Designing a minibinder against tRNA pseudouridine synthase A

The target was tRNA pseudouridine synthase A from Clostridia: MRYKITVEYFGKNYSGWQTQKNGIGIQHVLESALSELLAQPVMVVGSGRTDAGVHAMGQVAHFDAQTPIPPEKIAFAANTVLPEDIKIKSCEPAPPDFHAQYGAKRKTYLYKTYVSRSASPLRDSHYAQIIPPVDIEAMRRSAKALIGKHDFIAFSASGRTVKTTVREIYRLDITENGDEIYFEIEGNGFLYNMVRIIVGTLVYVGKGKLPESITEEMLASGSRVTGGKTFPPQGLYLKDVTYQ

The starting design was a 64-residue minibinder: MAMTKLEVLRIMLEEYERVRDNPKYRNFFYYIPDTGELVKIKKKSPRFPRFKARLEREIRRLER

Structure prediction before any mutation:
């Protein structure tokens, strides 16, 4: 039987979704817990990778298993052997042709920042700091160019092979709550470091270090080097993955 | 899709043996077909070694 799971994790102590030479991945921890629970080898397929130090509110994965254990008991039981920073939020049966990676239609990321001259230890593991001043309306104006279907090669890091660098952003919202600024980005798929590069570039616009037109210029030129720095991983959350 | 109690207990015995024999597994998860409860039994617990005989007795009782 195939199962669909939704997973929450705090990424600080992990090498991202996949295990790397220098660290354990979230996927491996999930596979170990589910294999123990079900007394059989379990392979977990995620909707997509998250980078080292990136968090998730709603990562989606699937696995296959044969068990008399009801699906509604799997999440709770697995959570008794998962570490504190990785939890299965739900588990349900899925059609045999459900695929967490290839079936994904939309992903939503949330990037959390706070605006302060001094670091906030209580927020440093969950937010990226922005040193004031920052012009949020300049960021919103610059972000408009990113909406829609474009070649996003300029907003990607090297080191992964992909068939196409064309993607579509459906929504990019920049909101405030007190001294905090949130970036919510929904699209059909994202290139390596793409959200973090977008946020870093928009923040540099907001600080007056880059022109508002930089987003249009980067889309036209394909040049990564003209953009802002890649923003830190601890501000980034995979919020939601939808399948229709 | 409904398994009989006997089918469930046979699977639980197979799982017990896999947990016993795999050093990476530290817990046996026992699904109780009568109550729908899922119980975590630590491999280091005194309860764990006794569980095989318990499962075998229940299986034999139902096979008659």
């Amino acid at each position: 039987m195939r199962y669909k799971i939704t997973v929450e994790y705090f990424g600080k102590n992990y090498s991202g979704w996949q295990t790397q030479k220098n660290g354990i991945g979230i996927q491996h921890v999930l596979e170990s817990a589910l294999s123990e629970l079900l007394a059989q080898p379990v392979m977990v397929v995620g909707s997509g990778r998250t980078d080292a130090g990136v968090h998730a509110m709603g990562q989606v994965a699937h696995f296959d298993a044969q068990t008399p254990i009801p699906p509604e008991k799997i999440a709770f039981a697995a959570n008794t052997v998962l570490p504190e920073d990785i939890k299965i939020k739900s588990c349900e049966p899925a059609p045999p042709d459900f695929h967490a990676q290839y079936g994904a239609k939309r992903k939503t990321y949330l990037y959390k920042t706070y605006v302060s001259r001094s670091a906030s230890p209580l927020r440093d593991s969950h937010y990226a700091q922005i040193i004031p001043p920052v012009d949020i309306e300049a960021m919103r104006r610059s972000a408009k160019a990113l909406i829609g279907k474009h070649d996003f090669i300029a907003f990607s890091a090297s080191g992964r092979t992909v068939k196409t660098t064309v993607r579509e952003i459906y929504r990019l919202d920049i909101t405030e709550n007190g001294d905090e600024i949130y970036f919510e980005i929904e699209g059909n798929g994202f290139l390596y470091n793409m959200v973090r590069i977008i946020v870093g570039t928009l923040v540099y616009v907001g600080k007056g270090k880059l022109p508002e037109s930089i987003t249009e210029e980067m889309l036209a030129s394909g040049s990564r080097v003209t953009g802002g720095k890649t923003f830190p991983p601890q501000g980034l959350y995979l919020k939601d993955v939808t399948y229709q | 899709m409904a398994m009989t109690k006997l089918e469930v207990l046979r699977i639980m015995l197979e799982e017990y043996e896999r947990v016993r024999d795999n050093p990476k597994y530290r817990n046996f998860f026992y699904y109780i077909p009568d109550t729908g409860e899922l119980v975590k039994i630590k491999k280091k617990s005194p309860r764990f070694p006794r569980f095989k005989a318990r499962l075998e007795r229940e299986i034999r009782r139902l096979e008659r």

Every binding outcome here, like every structure, came from computation and not from measurement.

The first round made the edit Leu38Tyr in the binder's second strand, where leucine lay against target Ile69 and Lys73. By the model's reckoning, the variant was a far weaker binder than the parent, meaning the best design so far, and it was discarded. No reliable bound arrangement emerged, perhaps because the larger ring did not fit.

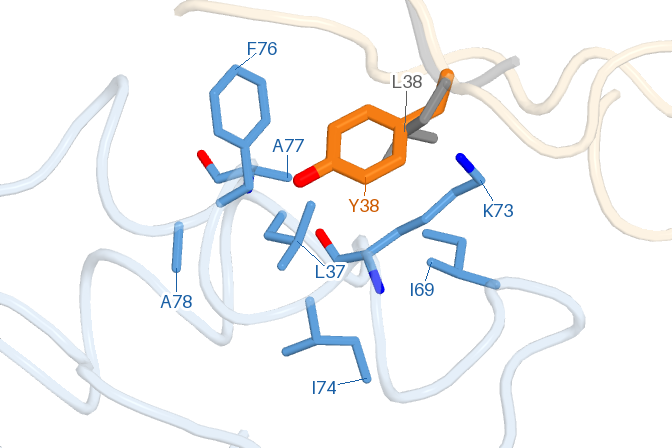
Leu38Tyr is overlaid on the parent's pose near target Ile69, Lys73 and Ala77, with the old side chain gray, the new one orange and target residues blue. The close-ups each come from a single predicted structure, whose polar contacts are dashed; the text goes by what most predictions agree on, which may be fewer bonds.

The second round combined Ile11Gln, in the first helix, with Tyr25Phe, in a loop. The isoleucine had touched target Pro68, and the tyrosine target Ser35, Glu36 and Ala39. The variant gained predicted affinity and became the parent. Both new residues kept those contacts, and Gln11 added a hydrogen bond to the backbone of target Gln66. Binder Tyr31 also reached target Ile69, while binder Lys40 stopped packing against target Thr80. This round alone could not apportion the gain.

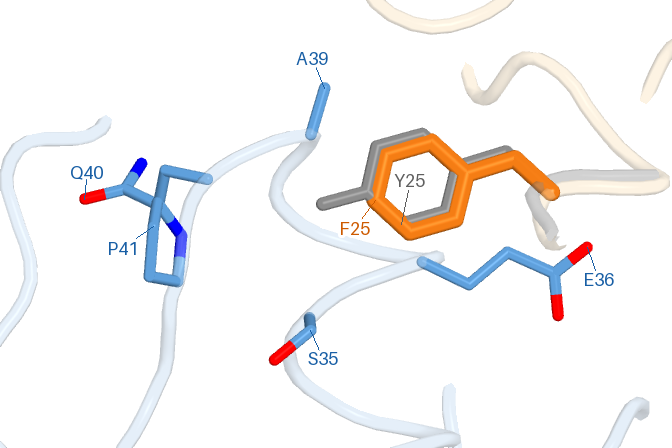
Tyr25Phe is shown beside target Ser35, Glu36 and Ala39.

The third round, Phe25Tyr, restored the hydroxyl to the ring resting on target Ser35, Glu36 and Ala39. The computed call was that binding was flat, so Phe25 stayed. Tyrosine met the same partners, suggesting that the hydroxyl mattered little and that Gln11 had supplied the earlier gain.

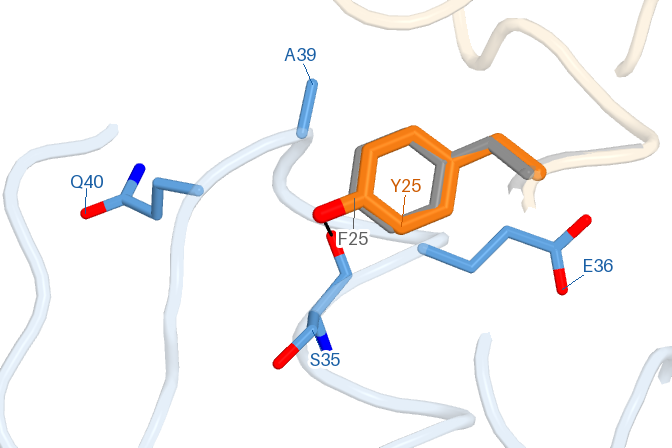
Phe25Tyr is shown beside target Ser35, Glu36 and Ala39.

In the fourth round, Glu15Met replaced a first-helix glutamate that touched target Ala39. Carrying this edit, the binder was predicted to be stronger than the parent, which it replaced. Methionine spanned target Leu38, Ala39 and Pro68, and its flexible, nonpolar chain probably suited that hydrophobic patch better than a carboxylate. Binder Lys40 settled back against target Thr80, although binder Gln11 lost its hydrogen bond and binder Tyr31 left target Pro68 and Ile69.

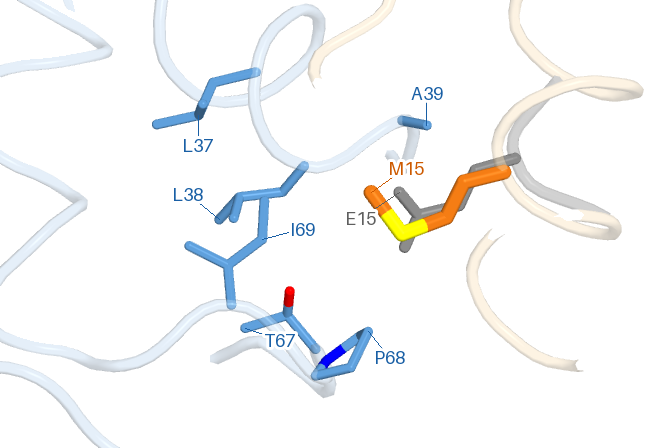
Glu15Met is shown with target Leu38, Ala39 and Pro68.

The fifth round introduced Phe51Ile in the second helix, where phenylalanine had no lasting contact with the target. The modelled interface was plausibly more stable afterwards, and the edit was carried forward. Isoleucine made no lasting contact either, so the contacts did not explain the gain.

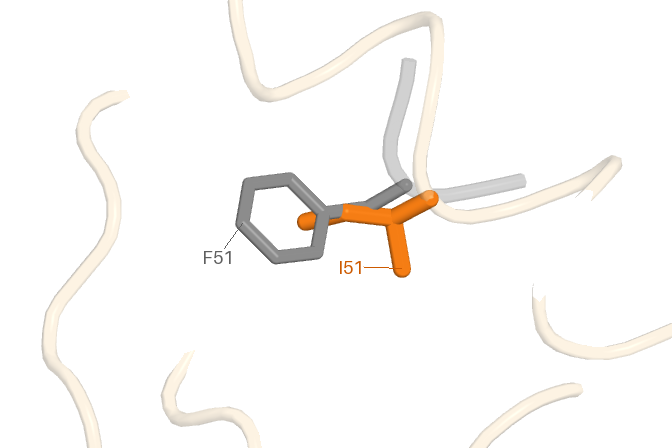
Phe51Ile is shown with no target residue near enough to draw.

The sixth round paired Arg26Tyr, in a loop, with Tyr31Phe, in the first strand. The arginine's backbone had hydrogen-bonded to target Glu36, and Tyr31 had leaned on target Pro70 and Lys73. The model rated the variant about as good a binder as the parent, and neither edit was kept. These contacts all persisted, presumably because they needed neither the arginine side chain nor the hydroxyl.

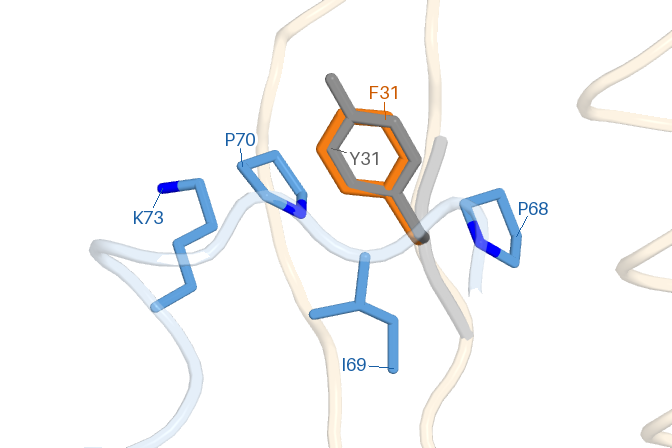
Tyr31Phe is shown with target Pro70 and Lys73.

The seventh round made Gly36Glu in the second strand, at a glycine whose backbone hydrogen-bonded to target Lys73. The variant roughly kept its predicted affinity and was not adopted. The backbone bond survived, but the added carboxylate formed no salt bridge with the lysine, which may be why it brought no benefit.

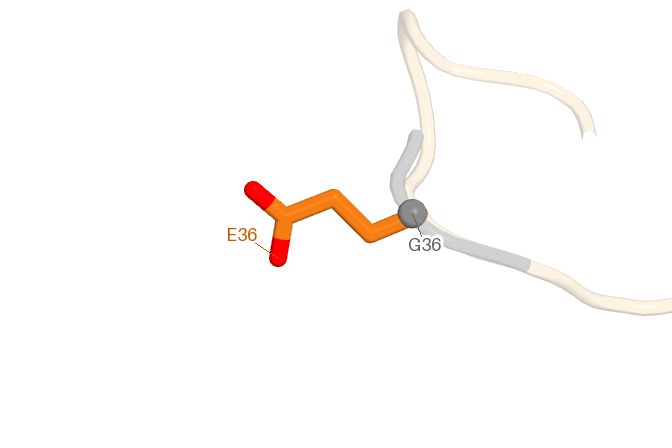
Gly36Glu is shown without target residues, none being close enough to draw.

The eighth round, Leu38Phe, returned to the binder leucine beside target Ile69 and Lys73. The prediction was that binding was sharply down, and leucine was retained. The ring kept target Ile69 but traded Lys73 for Leu37 and Ala77. Binder Phe29 picked up target Glu36, and binder Lys40 lost its packing with target Thr80. Together with the tyrosine result, this suggested that an aromatic ring was too bulky to sit as leucine did.

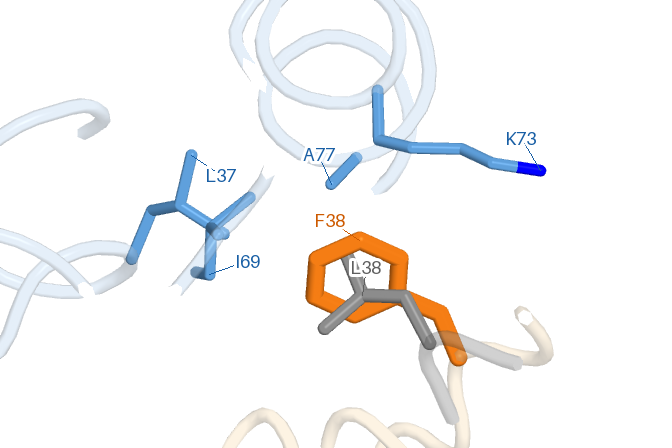
Leu38Phe is shown among target Leu37, Ile69, Lys73 and Ala77.

In the ninth round, Gln11Met changed a first-helix residue that by then touched only target Pro68. With methionine, the binder was expected to be little different from the parent, so Gln11 remained. Methionine lay along target Gln66, Thr67 and Pro68, but the wider contact apparently added little, perhaps because the new partners were polar.

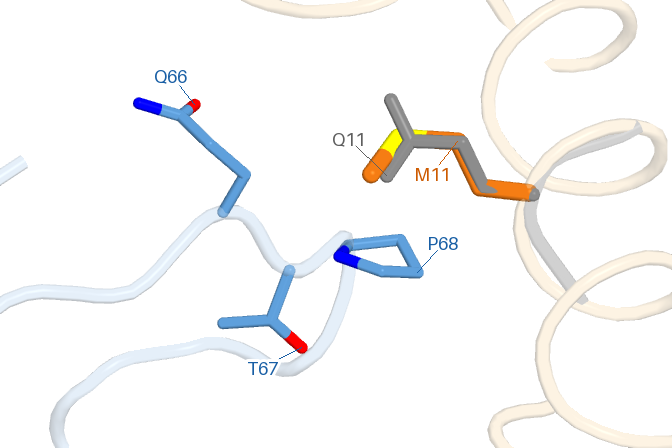
Gln11Met is shown alongside target Gln66, Thr67 and Pro68.

The tenth round made Phe29Gln in the first strand, where the ring nestled against target Leu37, Ala77 and Val81. The computed interface was plausibly far less stable, and the edit was dropped. The variant could not be placed on the target with confidence. A polar amide was probably a poor substitute on so hydrophobic a surface.

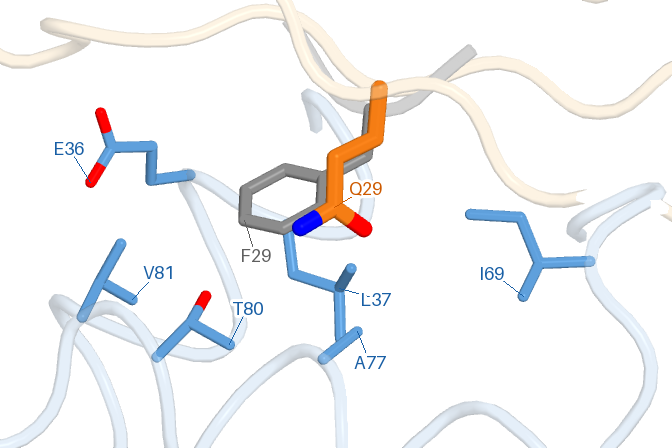
Phe29Gln is overlaid on the parent's pose near target Leu37, Ala77 and Val81.

The eleventh round joined Met3Gly, at a loop residue touching target Pro68, with Phe29Lys, at the ring covering target Leu37, Ala77 and Val81. In the model's estimate, the variant bound far more weakly than the parent, which stood. No dependable complex was obtained. Placing a charge on the hydrophobic patch was a likely cause, although losing the methionine could also have contributed.

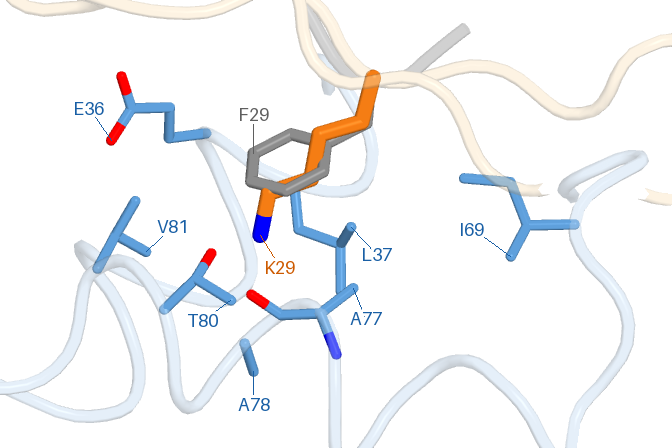
Phe29Lys is overlaid on the parent's pose near target Leu37, Ala77 and Val81.

The twelfth round tested Tyr31Phe alone, at the first-strand ring against target Pro70 and Lys73. The variant held about the same predicted affinity, and the parent was unchanged. Phenylalanine kept both partners, supporting the inference that the ring did the packing and the hydroxyl was dispensable.

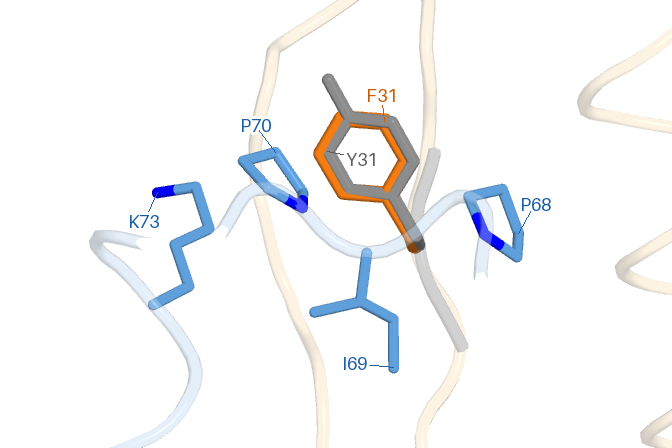
Tyr31Phe is shown near target Pro68, Ile69, Pro70 and Lys73.

In the thirteenth round, Arg18Lys replaced a first-helix arginine that touched target Ala39 and hydrogen-bonded to its backbone. The model called binding essentially level, and arginine stayed. Lysine preserved the packing without the hydrogen bond, which therefore seemed to contribute little.

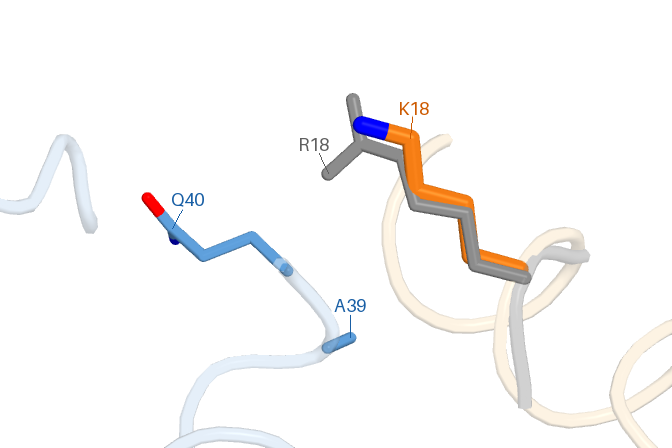
Arg18Lys is shown next to target Ala39 and Gln40.

The fourteenth round combined Val19Pro, at a first-helix residue that only grazed target Ala39, with Arg26Leu, at the loop residue whose backbone bonded to target Glu36. Carrying both, the binder was predicted to be much weaker than the parent and was set aside. Leu26 kept the backbone bond, while Pro19 made no persistent contact. Binder Phe25 lost target Ala39, binder Arg18 gained a hydrogen bond to the backbone of target Leu38, and binder Phe29 reached target Glu36. Proline, lacking a backbone amide hydrogen, may have distorted the helix, but the edits were not tested separately.

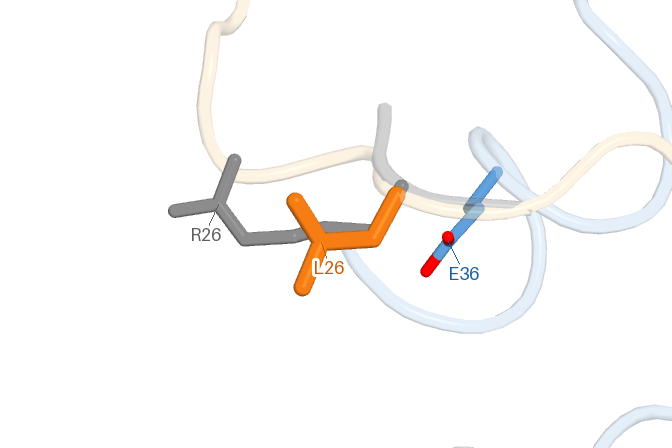
Arg26Leu is shown with target Glu36.

The fifteenth round, Phe29Leu, put an aliphatic side chain where the ring met target Leu37, Ala77 and Val81. The predicted interface was plausibly much less stable, so phenylalanine was kept. Leucine touched target Leu37, Ile69 and Ala77 but missed Val81. Binder Met15 exchanged target Pro68 for Ile69, binder Phe25 lost target Ser35, and binder Arg26 lost its bond to target Glu36. Hydrophobicity alone thus seemed insufficient without the ring's size and shape.

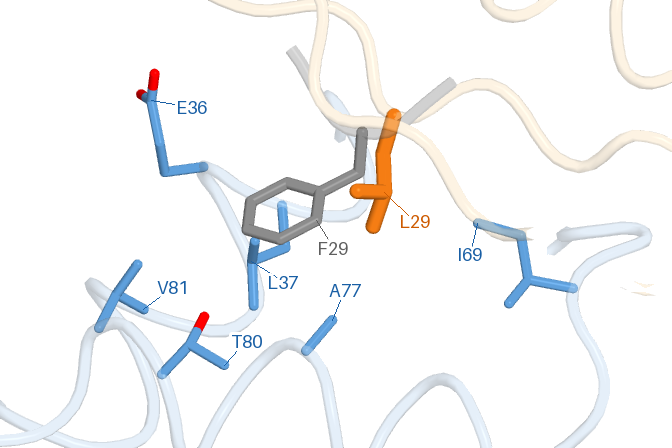
Phe29Leu is shown among target Leu37, Ile69, Ala77 and Val81.

The best design carried Ile11Gln, Glu15Met, Tyr25Phe and Phe51Ile. Its interface was confidently modelled, and it was predicted to bind far better than the start. Its sequence was: MAMTKLEVLRQMLEMYERVRDNPKFRNFFYYIPDTGELVKIKKKSPRFPRIKARLEREIRRLER

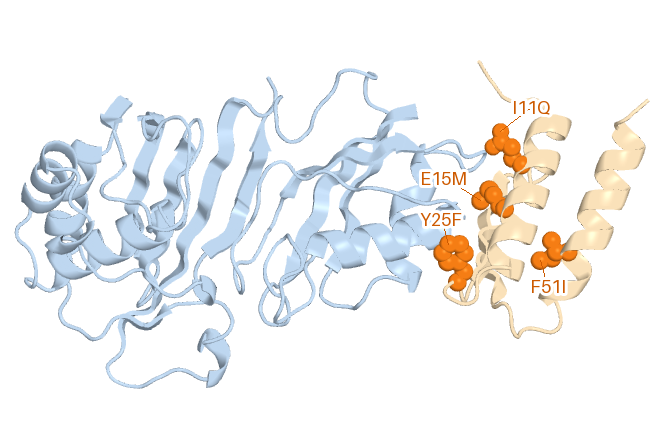
The final complex is shown with the target pale blue, the binder pale orange and the side chains that differ from the start as orange spheres.

Overall, the predictions favored closely fitted nonpolar side chains on the binder: phenylalanine at position 29 against target Leu37, Ala77 and Val81, leucine at 38 against target Ile69 and Lys73, and methionine at 15 across target Leu38, Ala39 and Pro68. Binder Met3, Val8, Gln11 and Met12 also gathered around target Pro68, with methionine serving about as well as glutamine at 11. Either phenylalanine or tyrosine suited binder positions 25 and 31, and either arginine or lysine suited 18. Positions 26 and 36 bonded through their backbones and accepted tyrosine and glutamate, respectively. The hydrogen-bonding binder residues Asn27 and Lys40 went untested, and the preference for isoleucine at 51 remained unexplained. The predictions disfavored aromatic rings at binder position 38, smaller or polar replacements at 29 and, less certainly, a charge at 29 or proline in the first helix.